Researcher: The target is a BON domain-containing protein from Streptomyces; the sequence may be just one domain of it: MNPSDPPIPPGAEGHAEYRIAHLHQRLVDEGAADLGLRVEDRGGTVIISGSVPTAESRQTVLRVAAEVLAGLDRQVDVTVAELTAPDRAERLL
The starting design is a nanobody, numbered straight along its chain: QVQLQESGGGLVQPGGSLRLSCAASGSISSIDHMGWYRQAPGKQREPVAISFSSGGTYYAEPVKGRFTISRDNAQNKVYLQMNSLKPEDTAVYYCWLLILPVFRSSWGQGTQVTVSS

Predicted complex (target, then binder):
């Protein structure tokens, strides 16, 4: 590639990869590493999912993801882990 | 279950060069990012350089233009060429990887780099 060419906009995968590594570092810095999260880049959308042990941890993940992934398509499905009956049973009540 | 082994550290004079190597072994099903962090005494561990699966790279500002990361995906190895070394580069250098989608990292034991006359 000619280094004098105009900058090419980042590809969704390349842009997301940098942001995902940065997200990991931010969570380490916040003491929230190893929470059992799953993170993937699916067609340019960053998917974050998992169950975390506390509401504080969930808030940290949501805040950090909003900051680090700002401007990217993302889906954040993070719940607080609880000892509860199946969700379907709760809805029938 | 992924083991990382660093090599290539040592004592070098200011302005000198070192090349760090790291090999990943064990249960390697997918490795998206590999790279290097460092930790100086009394400081937090910080990222130095990261090689992404796409071929993109990240460099921390203090090392841009002096350090070059490269990667051998077939052998699950990553290298850090460190040129124009300065005393502030003195640290334990850790090989690091991030496995997606499980969002889990693994760390090597570290290799000491000391830049001193």

Modeller: Every structure and every effect on binding discussed here is computed; none has been measured.

Researcher: Take H33R/L98N/P101N first. H33 is in CDR1, the other two in CDR3. What happens?

Modeller: The three changes together are predicted to diminish binding greatly, so the starting design remains the incumbent. In it, the binder's H33 rests on the target's E17, L98 on H24, and P101 on R38 and E40, with a backbone-to-backbone hydrogen bond to V39. The model finds no reliable placement for the triple variant, so no single change can be blamed. One plausible reason is that two asparagines put polar groups where apolar side chains had been.

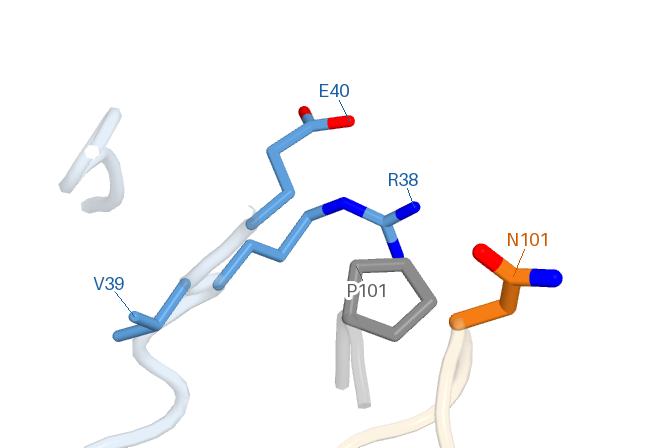
Close-up of P101N laid onto the earlier design's pose, near the target's R38, V39 and E40, with the old side chain gray, the new one orange and target residues blue. Throughout, dashed lines are the polar contacts of just the one model drawn; the text follows the consensus of the predictions, so the two can differ.

Researcher: Next is W96Y, a single change in CDR3. Does a smaller aromatic residue matter there?

Modeller: Yes, it is predicted to boost binding, and Y96 carries forward into the new incumbent. W96 has no lasting contact with the target, while Y96 lightly touches the target's A21 and H24. The binder's H33 also gains packing on the target's I20 and A21. The smaller ring may let the neighbouring loop sit closer to the helix, though these contacts are only a partial explanation.

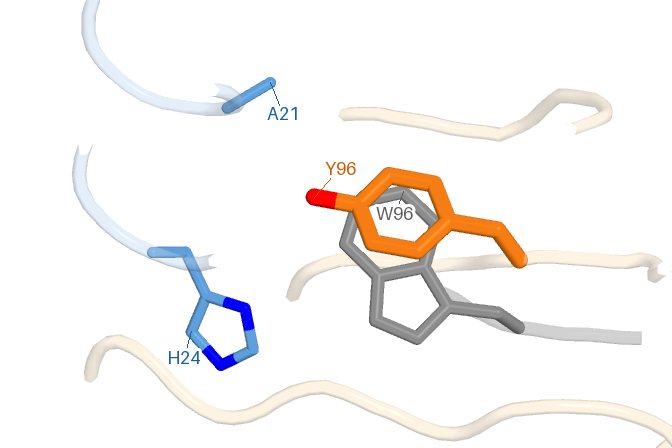
Close-up of W96Y beside the target's A21 and H24.

Researcher: Now P101S, on its own in CDR3. What does serine do in proline's place?

Modeller: Binding is predicted to diminish greatly, and the incumbent stands. P101 covers the target's R38 and E40 and pairs backbone to backbone with V39, on a strand. With S101 the model gives no dependable pose, so the fate of those contacts is unknown. Serine offers less apolar surface than proline, which may be part of the cost.

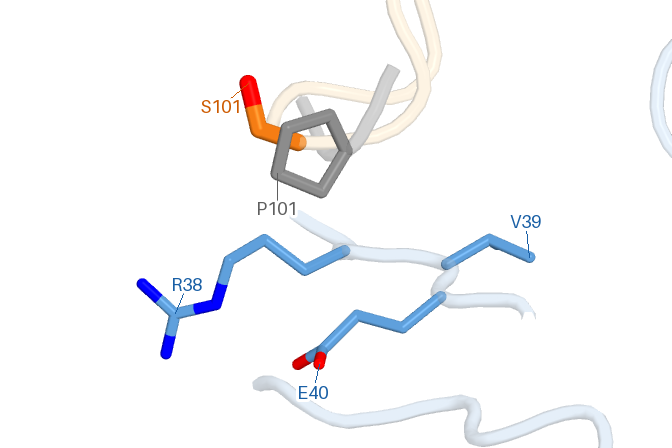
Close-up of P101S near the target's R38, V39 and E40.

Researcher: F103I swaps one apolar CDR3 side chain for another. How does it fare?

Modeller: It is predicted to diminish binding, plainly but not drastically, so F103 stays. The phenylalanine packs on the target's L23, H24, L27, L37 and V39. I103 keeps H24, L37 and V39 and adds a backbone pairing with L37, but loses L23 and L27. The pose shifts too: the binder's V102 now packs on the target's G36, while H33 leaves I20. Isoleucine is smaller and has no aromatic ring, so it probably fills this greasy patch less well.

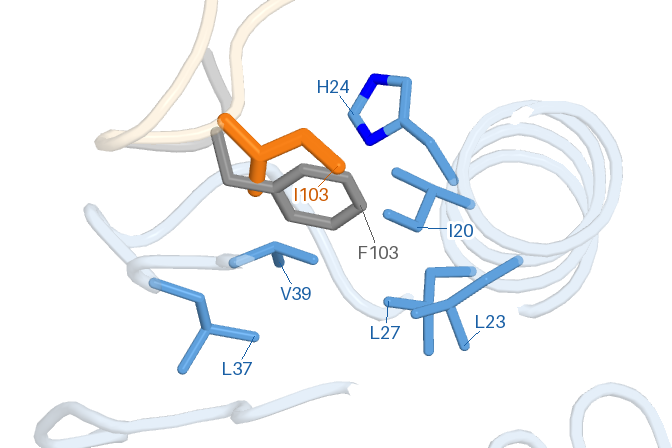
Close-up of F103I among the target's I20, L23, H24, L27, L37 and V39.

Researcher: What about S54G/Y96W/V102S, with one change in CDR2 and two in CDR3?

Modeller: A large predicted loss of binding; none of the three is kept. In the incumbent, the binder's S54 hydrogen-bonds to the target's E17, Y96 lightly touches A21 and H24, and V102 grazes L37 and R38. The variant has no trustworthy pose. Glycine has no side chain to offer E17, which may hurt, but the changes come together and their effects cannot be separated.

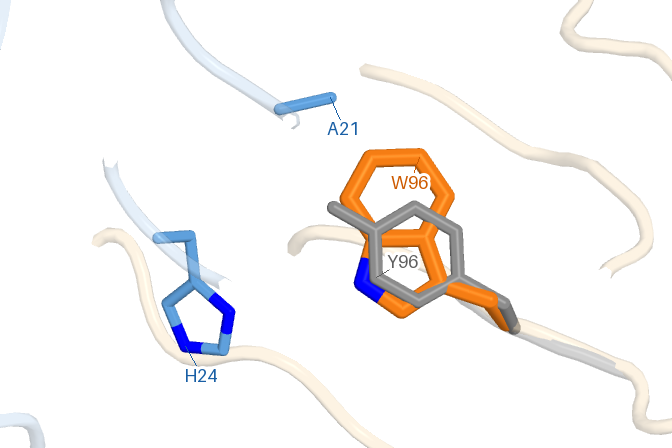
Close-up of Y96W laid onto the earlier design's pose, near the target's A21 and H24.

Researcher: Back to position 101, with P101G. What does removing the side chain do?

Modeller: This change, too, is predicted to diminish binding greatly, and P101 remains. The incumbent's proline still packs on the target's R38 and E40 and pairs with V39's backbone. The model cannot place the glycine variant with any confidence. Glycine has no side chain to cover those two residues, a likely contributor to the loss.

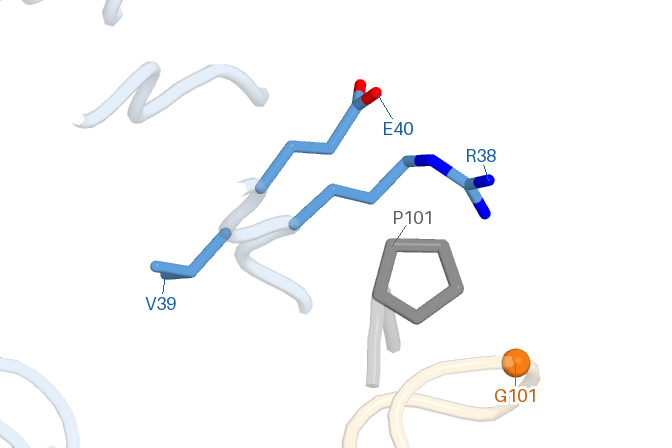
Close-up of P101G laid onto the earlier design's pose, near the target's R38, V39 and E40.

Researcher: Consider H33L/Y58F/Y96W, which touches CDR1, CDR2 and CDR3 at once.

Modeller: Together they are predicted to boost binding, and all three carry forward. The binder's H33 packs on the target's I20 and A21; L33 packs on E17 and A21 instead. F58 keeps Y58's contact with Y18. W96 packs firmly on A21, where Y96 only brushed A21 and H24. The trio presents a more apolar face to this side of the helix, which may help, but the gain belongs to the set.

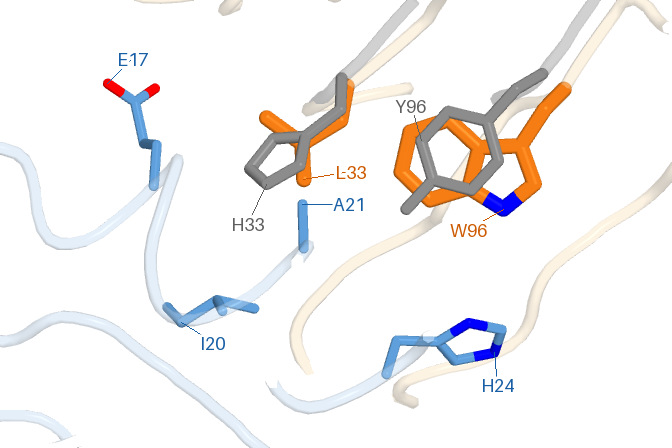
Close-up of H33L and Y96W near the target's E17, I20, A21 and H24.

Researcher: Then L33F/I50V/L100I: three apolar residues replaced by three others, in CDR1, CDR2 and CDR3.

Modeller: Predicted binding falls greatly, so the incumbent is unchanged. The binder takes up a different pose. L33 packs on the target's E17 and A21, but F33 lands on A12, H15 and Y18. V50 packs on P9, where I50 had lightly touched A21. I100 meets E17 and Y18 rather than L100's partner, I20. Changes in side-chain size and shape may upset the fit, but which one matters most is unresolved.

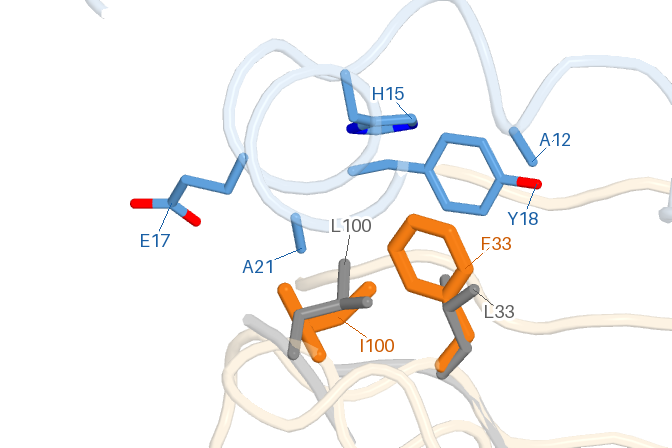
Close-up of L33F and L100I, with the old binder laid onto the new pose, near the target's A12, H15, E17, Y18 and A21.

Researcher: L33Y by itself adds a ring and a hydroxyl in CDR1. Is that useful?

Modeller: No, it is predicted to diminish binding greatly, and L33 stays. Y33 keeps the contact with the target's A21 and gains both packing and a hydrogen bond with H24, but leaves E17. The pose shifts: the binder's P47 packs on P9 and Y18, and I50 on Y18, while L100 loses I20 and P101 loses R38 and its pairing with V39. The larger, more polar side chain seems to cost more than its new bond returns.

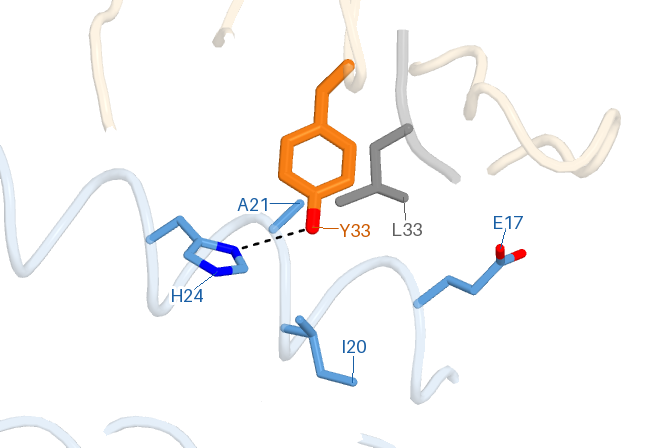
Close-up of L33Y near the target's E17, I20, A21 and H24.

Researcher: And L33Y/S53R/S105M, with the same CDR1 change plus one each in CDR2 and CDR3?

Modeller: The combination is also predicted to diminish binding greatly; nothing carries forward. In the incumbent, S53 lightly touches the target's E17, and S105 packs on and hydrogen-bonds to H24. The variant yields no pose worth reading. R53 could in principle attract the acidic E17, but any such benefit does not rescue the design. L33Y is already costly alone, so the other two changes cannot be judged.

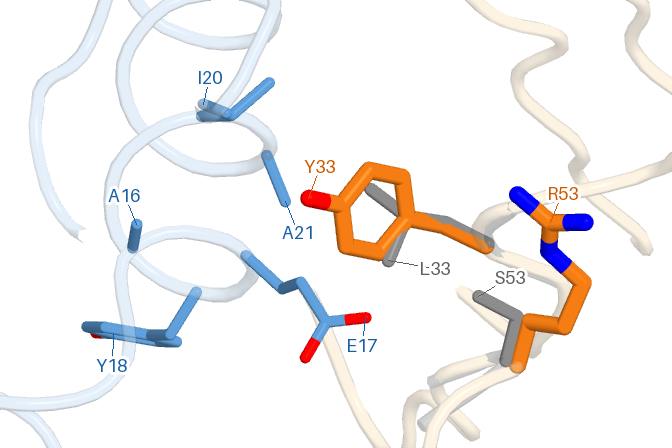
Close-up of L33Y and S53R laid onto the earlier design's pose, near the target's A16, E17, Y18, I20 and A21.

Researcher: V102F enlarges an apolar CDR3 residue. What follows?

Modeller: A great drop in predicted binding, so V102 is retained. The valine only grazes the target's L37 and R38, whereas F102 packs on R38. That looks like a firmer contact, so the contacts do not explain the result.

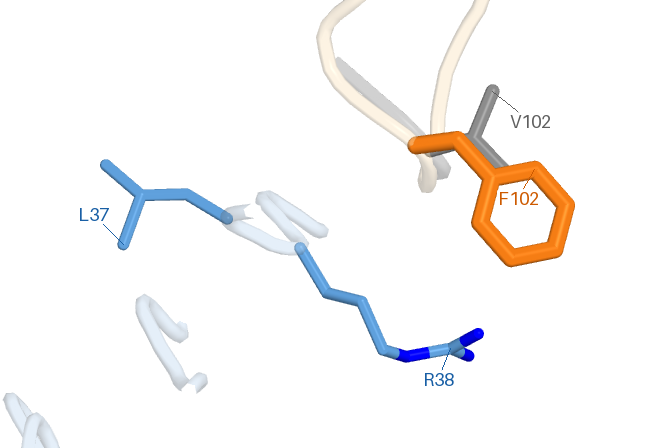
Close-up of V102F near the target's L37 and R38.

Researcher: S105L tests an apolar side chain near the end of CDR3. How does that go?

Modeller: Poorly: it is predicted to diminish binding greatly, leaving the incumbent in place. S105 packs on the target's H24 and hydrogen-bonds to it. For L105 the model offers no convincing pose. Leucine is bulkier than serine, and the extra size may be hard to fit here.

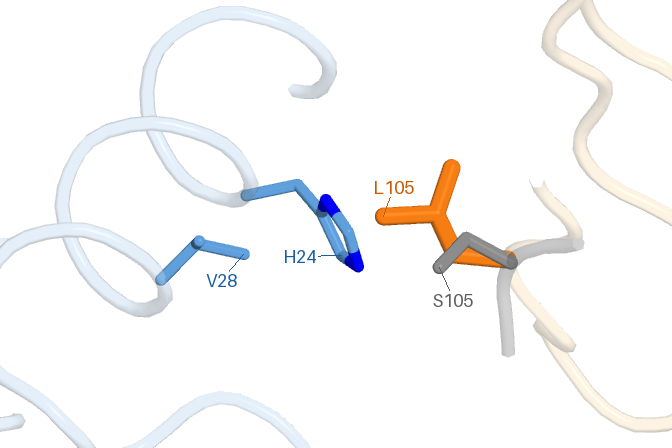
Close-up of S105L laid onto the earlier design's pose, near the target's H24 and V28.

Researcher: L33R puts a positive charge in CDR1, near the target's acidic E17. Does it help?

Modeller: Binding is predicted to diminish greatly here as well, and L33 holds its place. The leucine packs on the target's E17 and A21; the arginine variant has no pose firm enough to show whether R33 ever pairs with E17. A charged side chain is a poor match for apolar A21, which may outweigh any attraction.

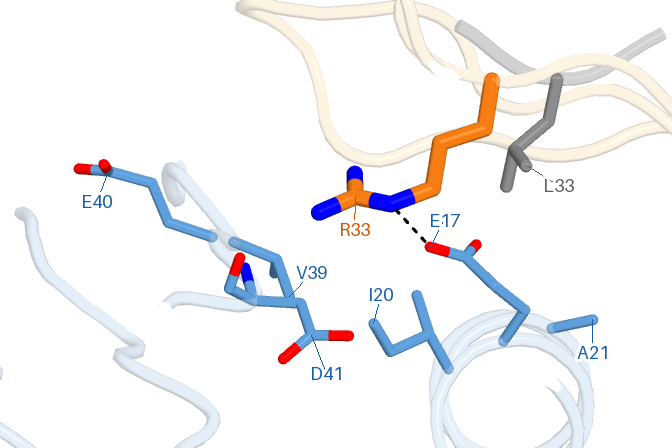
Close-up of L33R near the target's E17, I20, A21, V39, E40 and D41.

Researcher: S105G removes the side chain at 105 altogether. What is the effect?

Modeller: It is predicted to boost binding, and G105 joins the incumbent. S105's packing and hydrogen bond to the target's H24 shrink to a light touch. In exchange, the binder's W96 gains both packing and a hydrogen bond with H24. Less bulk at 105 may make room for the tryptophan.

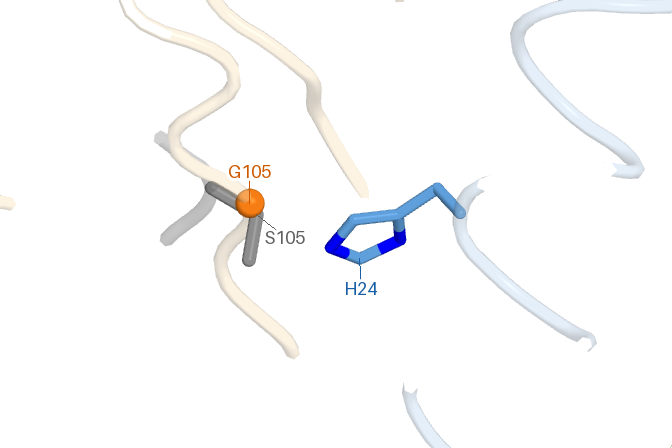
Close-up of S105G beside the target's H24.

Researcher: T57N/F58L/F103L changes two CDR2 residues and one in CDR3. What does the model say?

Modeller: Together they are predicted to diminish binding greatly, so none is adopted. Position 57 has no lasting contact before or after. F58 packs on the target's Y18, but L58 moves to G11 and A12. L103 keeps H24 and V39 and pairs with L37's backbone, yet loses F103's packing on L23 and L27. The pose shifts, W96 loses H24, Y37 loses Q25, P47 packs on P7, and the binder's D32 comes up against the target's E17, a like charge. Losing two aromatic rings probably weakens the packing, though the shares are unknown.

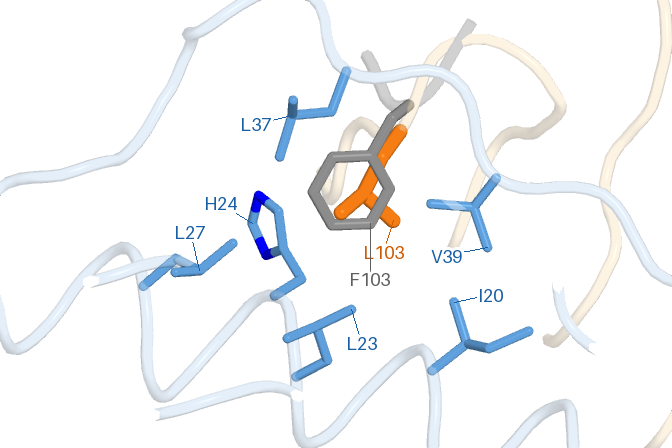
Close-up of F103L among the target's I20, L23, H24, L27, L37 and V39.

Researcher: G105H places a ring at 105, again facing the target's H24. Better or worse?

Modeller: Much worse, by prediction: binding diminishes greatly, and G105 stays. H105 packs on and hydrogen-bonds to the target's H24, where G105 barely reached it, but W96 loses its own hydrogen bond there. The added bulk may crowd the tryptophan.

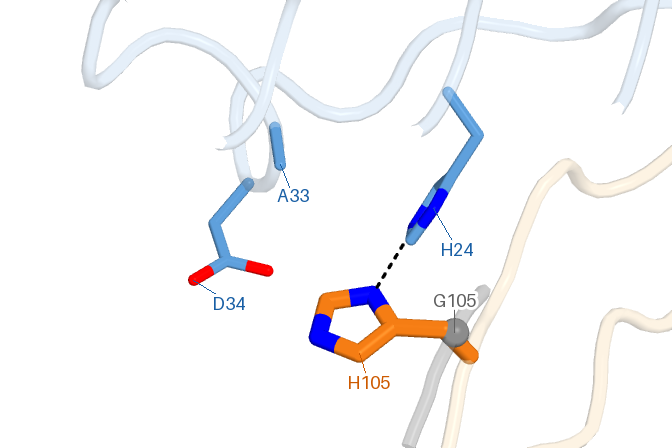
Close-up of G105H near the target's H24, A33 and D34.

Researcher: L100M keeps an apolar side chain in CDR3. Does the swap matter?

Modeller: It does: it is predicted to diminish binding, by a plain rather than a large margin, so L100 remains. M100 keeps the target's I20 and adds V39, and the binder's S53 gains a hydrogen bond to E17. The contacts look richer, so they do not account for the loss.

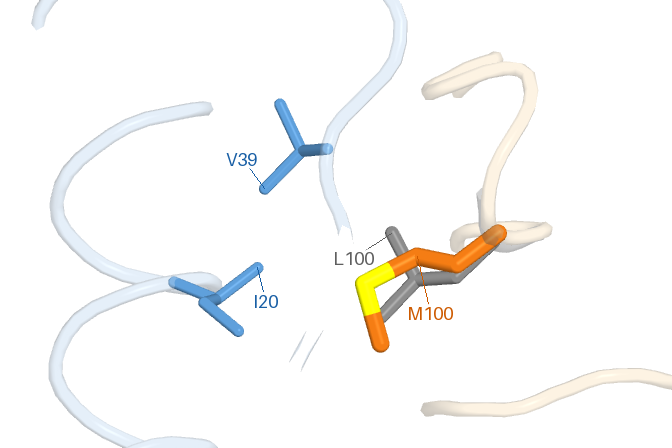
Close-up of L100M near the target's I20 and V39.

Researcher: Which design ends up best, and how does it differ from the start?

Modeller: The best is the incumbent with H33L, Y58F and S105G; position 96 is back to its original tryptophan. Its predicted binding is far better than the starting design's, and its modelled interface is moderately confident: QVQLQESGGGLVQPGGSLRLSCAASGSISSIDLMGWYRQAPGKQREPVAISFSSGGTFYAEPVKGRFTISRDNAQNKVYLQMNSLKPEDTAVYYCWLLILPVFRGSWGQGTQVTVSS

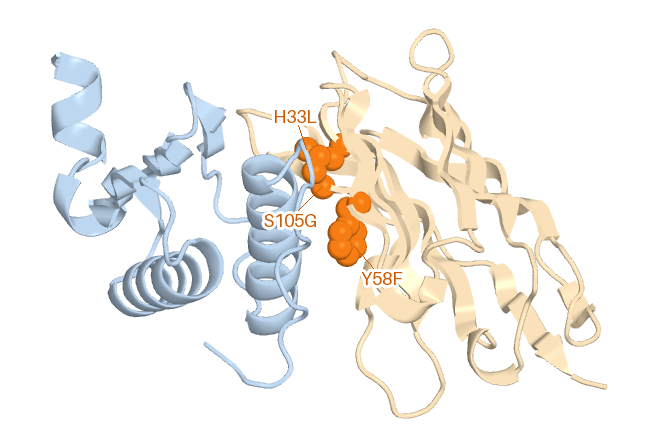
The whole final complex, target pale blue and binder pale orange, with side chains that differ from the start as orange spheres.

Researcher: So what does this target want from a binder?

Modeller: The predictions favor an apolar, partly aromatic surface laid over the target's helix from E17 to L27 and the neighbouring strand at R38 to E40. F103 is central, packing on L23, H24, L27, L37 and V39; isoleucine alone is costly, and leucine fails in company. P101 should stay, since serine and glycine each fail alone and asparagine fails within a set. L100, on I20, is favored over methionine.

At 33, leucine suits the spot by E17 and A21; tyrosine and arginine each fail alone, and phenylalanine fails in a mixed design. Position 105 favors glycine: serine is weaker, and leucine and histidine are much worse. W96 then reaches H24, though tyrosine is the better choice in the starting background, so that preference depends on its surroundings. Keep V102 rather than phenylalanine.

Other advice is softer. An aromatic at 58 for Y18, S54 for its bond to E17, and L98 on H24 all look worth keeping, but their replacements are tested only in groups. F52, which packs on G14, E17 and Y18, is never varied. Above all, avoid bulk at 105, polar or charged groups at 33, and trust in a new hydrogen bond when it disturbs the packing around it.